# Substitutions in a nanobody against CheY

The target is chemotaxis protein CheY from Candidatus Lokiarchaeota archaeon.

Target sequence: MILVSVFIVEDDKSIQTLYKKFLDLYGFEVAGTASNGEEAVQKFKAFERKPDIILMDHRMPVKDGLKATKEILSIEQNANIIFASADKTVKQEALKLGILGFLEKPFSLEVLIEYIKNMATHKHI

Starting nanobody, numbered sequentially rather than by an antibody scheme: QLQLVESGGGLVQAGGSMRLSCAASRNIADMLVGWHRQAPGKQRELVAKIRFVRTEYADSVKGRFTISRDNTKNTVYLQMNSLKVEDTAVYYCAAYDFSSGEEYWGQGTQVTVSS

Predicted structure:
């Protein structure tokens, strides 16, 4: 069985570790991690097989989530980006860029996993 | 609970155009909404889907069909141009809420394309 792959873009290493653990526990593959938006764009370009889902945090050093999202979507129009942010003011801008989903922080890890599961493997539509 | 009601179907000549509407009983702005169709003796297939500004289309309808939404009216549309006999089917509107996993379907509207 081929696992749905998730690329984690999150600058807090403790949060990265929690995401990896929960994704693995619930049957997802972690395609990779990035700790800022610039690393995210560079690693996205380097993937031979693009990840199925990108979990994108907004506030990060070097390059934030909005800028990284814009660049990744310019490379791959159909990239499946779930944007996670506590900053409600960026929601509409992120939606206009063409993200697949938006999760407002704070959220439980179970909510995150269910959201990813529903988006990644939905056969309902 | 969410109700979806399709309208706008009917008889149309090949080469013609038709617009389907899917009216929702409440706000669907945060949902993935799609049009599916089922021709006689065939499996139901996705035609088009929309989530926020993002749209996707089946290869068989690209360039001819356009999905759009008006969130002020809780309505999603399917504009069908350059219709072909093989587009004849019952067209269903469906909505999916990723946060809850809930899935909703309308009862369908018949589209018949005559040559």
């Amino acid at each position: 069985m081929i696992l749905v792959s998730v690329f984690i873009v999150e600058d807090d290493k403790s949060i990265q570790t929690l995401y990896k653990k929960f994704l693995d526990l619930y049957g997802f593959e972690v395609a990779g991690t990035a700790s800022n938006g610039e690393e995210a764009v560079q690693k996205f370009k380097a993937f031979e097989r693009k990840p199925d889902i990108i979990l994108m945090d907004h506030r990060m050093p070097v390059k934030d989530g909005l800028k990284a999202t814009k660049e990744i979507l310019s490379i791959e129009q159909n990239a499946n980006i779930i944007f996670a942010s506590a900053d409600k003011t960026v929601k509409q801008e992120a939606l206009k860029l063409g993200i697949l989903g938006f999760l407002e922080k704070p959220f439980s890890l179970e909510v995150l996993i269910e959201y990813i599961k529903n988006m990644a493997t939905h056969k309902h539509i | 609970q969410l109700q979806l009601v399709e309208s706008g179907g009917g008889l149309v000549q090949a080469g013609g155009s038709m617009r389907l509407s899917c009216a929702a009983s409440r706000n669907i702005a945060d949902m993935l909404v799609g049009w599916h169709r089922q021709a006689p003796g065939k499996q139901r297939e996705l035609v088009a889907k929309i989530r926020f500004v993002r749209t996707e289309y089946a290869d068989s309808v690209k360039g001819r069909f356009t999905i759009s939404r008006d969130n002020t009216k809780n309505t999603v549309y399917l504009q069908m141009n350059s219709l072909k006999v093989e587009d004849t089917a019952v067209y269903y509107c469906a909505a999916y809420d990723f946060s809850s996993g809930e899935e909703y379907w309308g009862q369908g509207t018949q589209v018949t394309v005559s040559s």

All structures and binding effects described here are computed predictions, not measurements.

## Round 1: F to Y at position 52

Binder F52, in CDR2, rests against target L95 and L100. If Y is engineered in here, the target is predicted to find the nanobody a tighter partner. Y52 keeps the same contacts, so they do not explain the benefit of the added hydroxyl. This variant becomes the template, the best design so far and the basis for further substitutions.

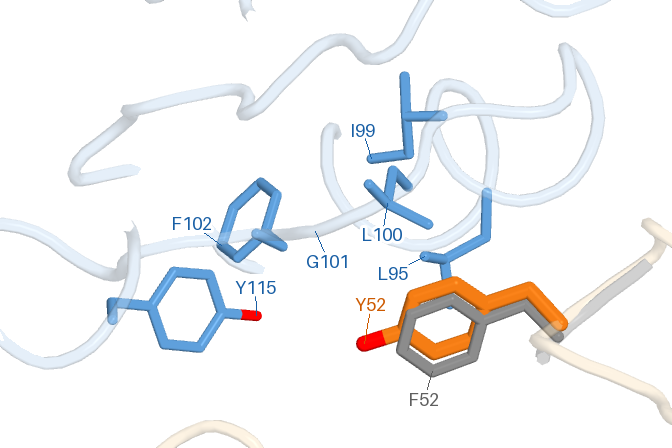
F (gray) to Y (orange) at position 52, with target residues including L95 and L100 in blue. These views use one predicted model apiece and draw its polar contacts as dashes; the text counts only contacts that most of the models share.

## Round 2: V to N at position 53

Binder V53, in CDR2, only grazes target L95, K96 and G98. The N53 form is predicted to grip the target far less tightly, and the template stands. No reliable bound arrangement emerges. Such light contacts hardly explain the loss, though V may help shape the loop.

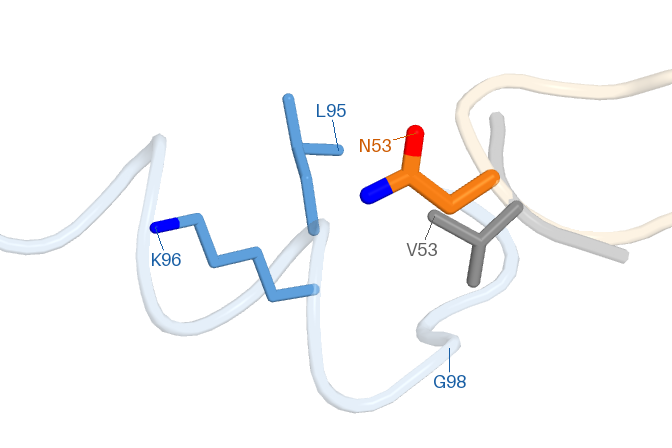
V to N at position 53, with target L95, K96 and G98.

## Round 3: L to I at position 32

Binder L32, in CDR1, lies against target I125. With the template as the baseline, I sharply lowers predicted affinity, so L stays. The variant cannot be placed with confidence. Since L and I are isomers, branching next to the backbone may be the difficulty.

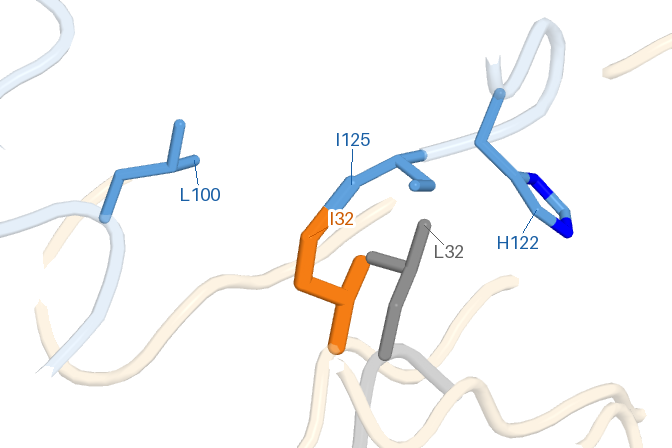
L to I at position 32, with target L100, H122 and I125.

## Round 4: R to S at position 51, R to E at 54

In CDR2, binder R51 hydrogen-bonds to target Y115 and the L100 backbone. Binder R54 bonds to target N80 and the backbones of N78, A79 and G98. Taken as a whole, the variant is expected to bind far less tightly than the template, and is dropped. Its position is uncertain. Neither replacement matches the reach of R as a hydrogen-bond donor, a plausible cause.

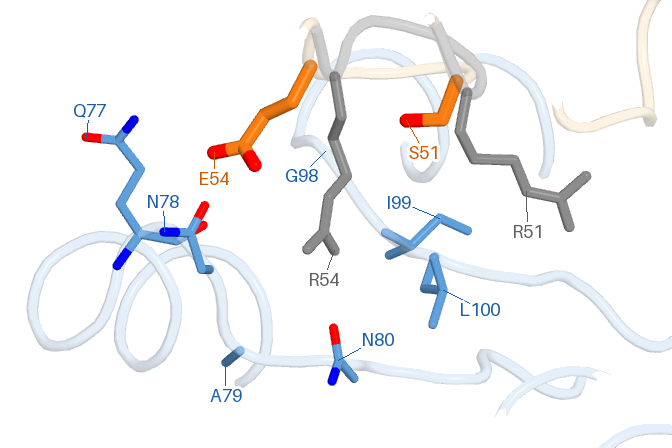
R to S at 51 and R to E at 54, overlaid on the template's pose near target N78, N80 and L100.

## Round 5: S to N at position 99

Binder S99, in CDR3, brushes target E114, Y115 and N118. If N is introduced, the target is predicted to find an essentially unchanged partner, so S stays. N99 reaches target Y115, but a small polar amide probably gains little against that ring.

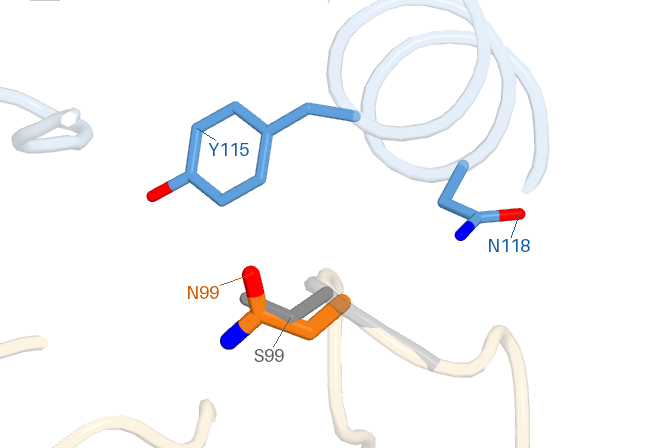
S to N at position 99, with target Y115 and N118.

## Round 6: R to K at position 51, Y to D at 52, V to I at 53, F to R at 98

Binder residues 51 to 53 face the patch around target L95 and L100. Binder F98, in CDR3, nestles against target Y115, N118 and M119. This form is predicted to grip far less tightly, leaving the template in place. No dependable complex emerges. Exchanging aromatic rings for charges may spoil nonpolar packing, though no single substitution can be blamed.

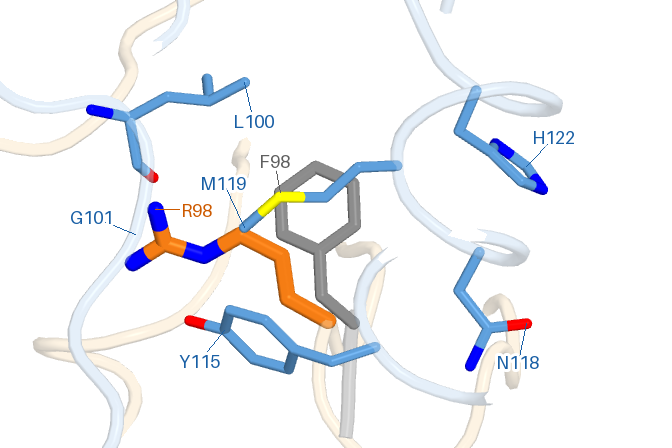
F to R at position 98, overlaid on the template's pose near target Y115, N118 and M119.

## Round 7: K to F at position 49, R to M at 51, Y to L at 52, Y to T at 96

Binder K49, in CDR2, hydrogen-bonds to the target backbone at K123 and I125, while binder R51 and Y52 meet target L100. Binder Y96, in CDR3, touches target N118, H122 and I125. Against the template, the set greatly lowers computed affinity and is discarded. The binding geometry is unresolved, but lost hydrogen bonds and aromatic surface could both contribute.

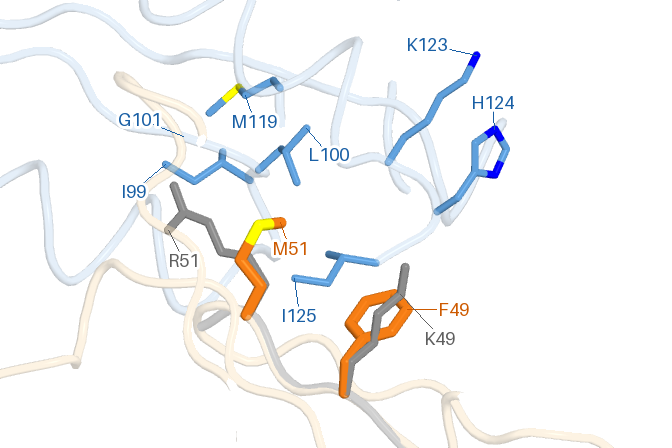
K to F at 49 and R to M at 51, overlaid on the template's pose near target L100, K123 and I125.

## Round 8: K to F at position 49, Y to F at 52, F to V at 98, S to R at 99

Binder K49 holds the target's tail, binder Y52 meets target L95 and L100, and binder F98 and S99 adjoin target Y115. Taken together, the substitutions are expected to leave binding far weaker, and none is kept. With no trustworthy placement, the cause is open, though V may be too small to replace the F98 ring.

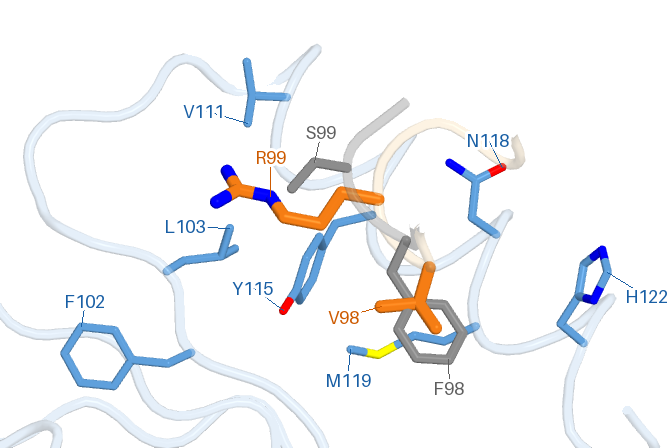
F to V at 98 and S to R at 99, overlaid on the template's pose near target Y115, N118 and M119.

## Round 9: R to N at position 51

Binder R51 lies along target L100, bonding to its backbone and to target Y115. If N is engineered in, the target is predicted to find a looser partner, so the template stands. N51 retains only the backbone bond, while binder Y52 leaves target L100 and bonds to target Q92. The short polar side chain probably covers this nonpolar patch poorly.

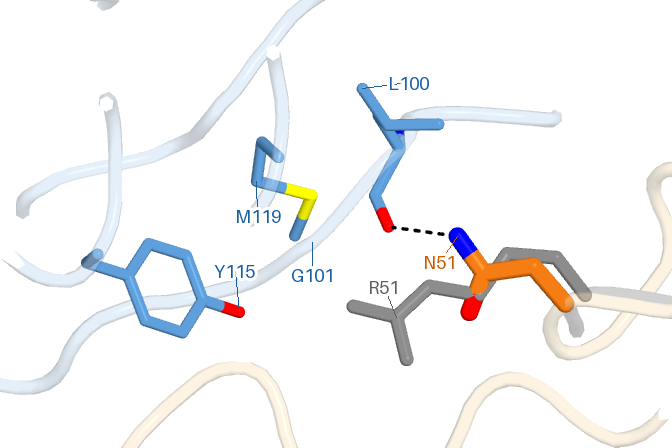
R to N at position 51, with target L100 and Y115.

## Round 10: L to M at position 32

Binder L32 touches target I125. The M32 form is predicted to grip about as tightly, and is not adopted. M preserves the contact, perhaps because its flexible chain, like that of L, has no branch next to the backbone.

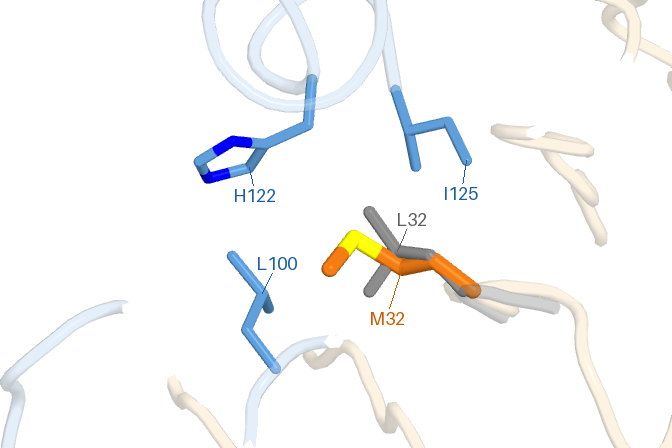
L to M at position 32, with target H122 and I125.

## Round 11: R to I at position 51, Y to L at 96

Binder R51 bonds to target L100 and Y115, and binder Y96 leans on target N118, H122 and I125. With the template as the baseline, the pair raises predicted affinity, and both are carried forward.

I51 only skims target L100, and L96 keeps just target I125. Elsewhere, binder K49 gains a hydrogen bond to target H122, while binder Y52 and V53 gain packing against target G101 and L95, respectively. The neighbors may settle more closely, but the credit cannot be divided between the substitutions.

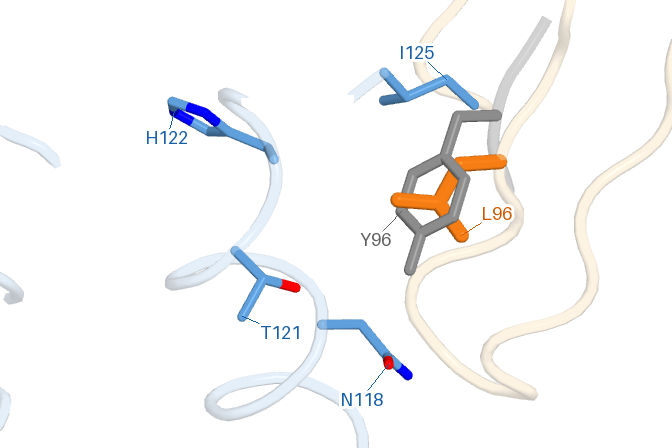
Y to L at position 96, with target N118, H122 and I125.

## Round 12: S to L at position 99

Binder S99 makes only glancing contact around target Y115. Taken alone, the L99 variant is expected to bind more tightly than the template, and replaces it. L99 settles against target Y115, where a larger nonpolar side chain probably buries the ring better than S or N. Binder W105 also gains contact with target I125, while binder V53 loses target L95.

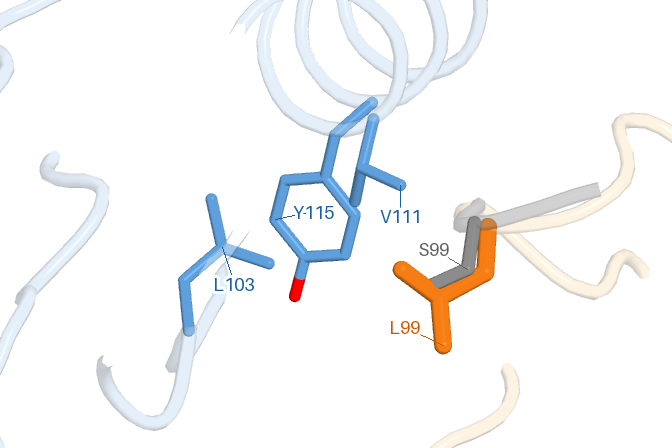
S to L at position 99, with target L103, V111 and Y115.

## Round 13: F to L at position 98, L to H at 99

Binder F98 contacts target Y115, N118, M119 and H122, and binder L99 shares Y115. If both substitutions are made, the target is predicted to find a looser partner, so neither is kept. L98 loses target H122, while H99 still meets Y115. Binder V53 and R54 also lose packing, though binder H36 gains a bond to the target H124 backbone. Shorter reach at 98 or greater polarity at 99 could be responsible.

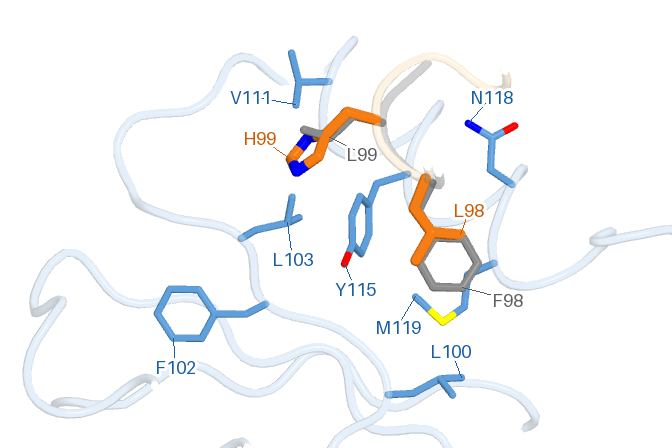
F to L at 98 and L to H at 99, with target Y115, N118 and M119.

## Round 14: L to H at position 32, V to Q at 53, A to F at 94, G to L at 101

Binder L32 touches target H122 and I125, and binder V53 touches target K96. In CDR3, A94 meets target I125 and G101 grazes target N118. This form is predicted to grip far less tightly and is set aside. No convincing pose is found. Added bulk at 94 and 101 might crowd the loop, or the polar replacements might fit poorly.

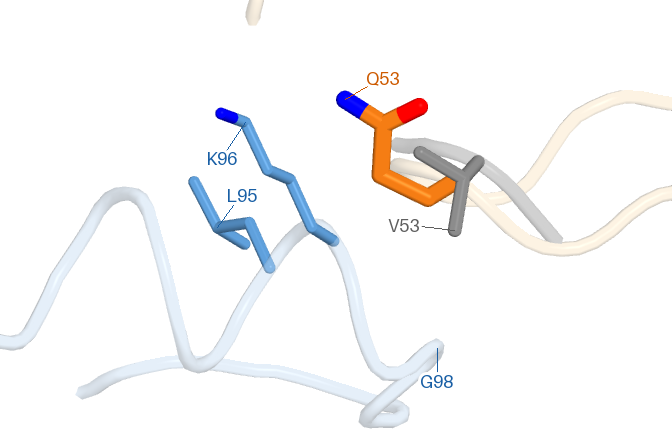
V to Q at position 53, with target L95, K96 and G98.

## Round 15: A to I at position 29, M to Y at 31, L to E at 32, L to Y at 96

Binder A29 and M31, in CDR1, have no lasting target contact, while binder L32 and L96 both touch target H122 and I125. Relative to the template, the set raises predicted affinity, and all four substitutions are carried forward.

I29 reaches target L95, whereas Y31 still has no steady partner. E32 hydrogen-bonds to target H122 and forms a salt bridge with target K123. The restored Y96 lies against target N118 and H122 and bonds to the N118 backbone. Binder Y52 adds target I99, although some packing on target I125 and N118 is lost elsewhere. Charge pairing and new nonpolar contact plausibly help, but no substitution is tested separately.

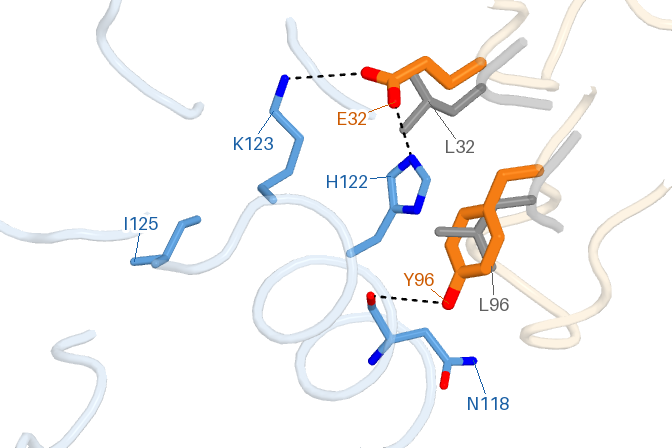
L to Y at 96 and L to E at 32, with target N118, H122, K123 and I125.

## Round 16: R to D at position 54

Binder R54 bonds to target N80 and the N78 and A79 backbones, and rests on target L100. Taken alone, the D54 variant is expected to bind far less tightly than the template, so R stays. D54 makes no stable contact, and binder I51 and Y96 lose some packing. A short carboxylate cannot donate hydrogen bonds to backbone carbonyls, which likely explains the loss.

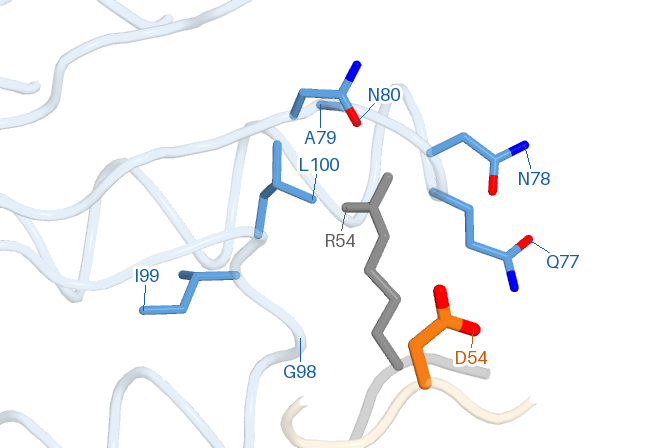
R to D at position 54, with target N78, A79, N80 and L100.

## Round 17: L to P at position 99

Binder L99 sits against target Y115. If P is engineered in, the target is predicted to find a much looser partner, so L stays. P99 still touches Y115, while binder I51 loses target L100 and binder R54 gains target G98. These shifts scarcely explain so large a drop, but P may strain the CDR3 backbone.

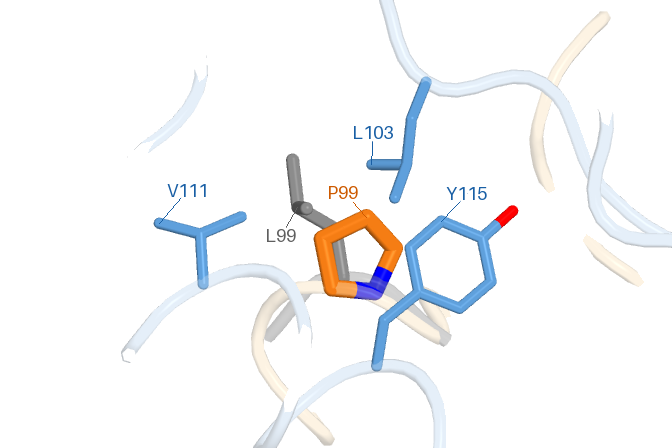
L to P at position 99, with target L103, V111 and Y115.

## Round 18: Y to K at position 96

Binder Y96 covers target N118 and H122 and bonds to the N118 backbone. The K96 form is predicted to grip far less tightly, and the template stands. Its placement is unreliable, but the ring's packing is presumably lost, and a positive charge may be unwelcome near target H122 and K123.

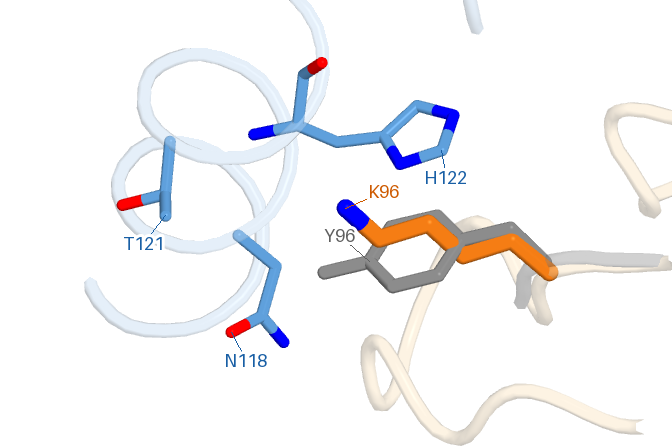
Y to K at position 96, overlaid on the template's pose near target N118, T121 and H122.

## The resulting design

The best design comes from round 15 and is predicted to bind far more tightly than the start, with a confidently modelled interface. Its new residues are I29, Y31, E32, I51, Y52 and L99.

Final sequence: QLQLVESGGGLVQAGGSMRLSCAASRNIIDYEVGWHRQAPGKQRELVAKIIYVRTEYADSVKGRFTISRDNTKNTVYLQMNSLKVEDTAVYYCAAYDFLSGEEYWGQGTQVTVSS

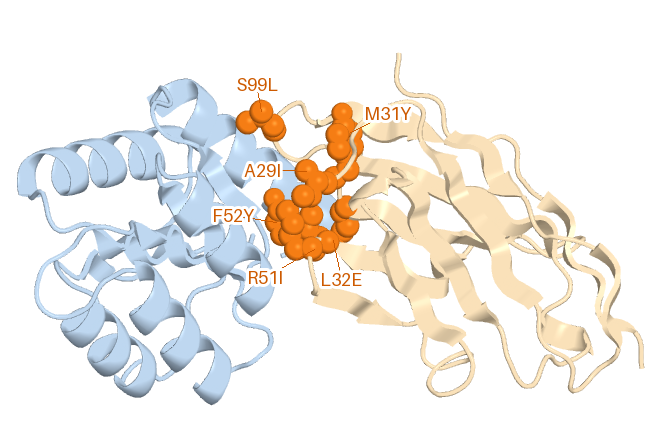
The final complex, with the target pale blue, the binder pale orange and side chains that differ from the start as orange spheres.

## What this target wants from a binder

In CDR2, the predictions favor a long hydrogen-bond donor, R54, facing target N78 to N80, and an aromatic Y52 against target L95 and I99 to G101. Nonpolar I51 and V53 flank that ring, although I51 is tested only in combination.

In CDR3, they favor aromatic Y96 and F98 along the target helix from Y115 to H122, with nonpolar L99 on target Y115.

Around these contacts, the favored design puts I29 on target L95 and pairs acids with target lysines: binder D30 with K91, and binder E32 and E56 with K123. Their separate contributions are unknown, and binder K49 remains close to the like charge of target K123.

The predictions argue against I at binder position 32, N at 51 or 53, an acid at 54, K at 96 and P at 99. They also favor caution where contact is light, as at 53, because even there one substitution can greatly lower computed affinity.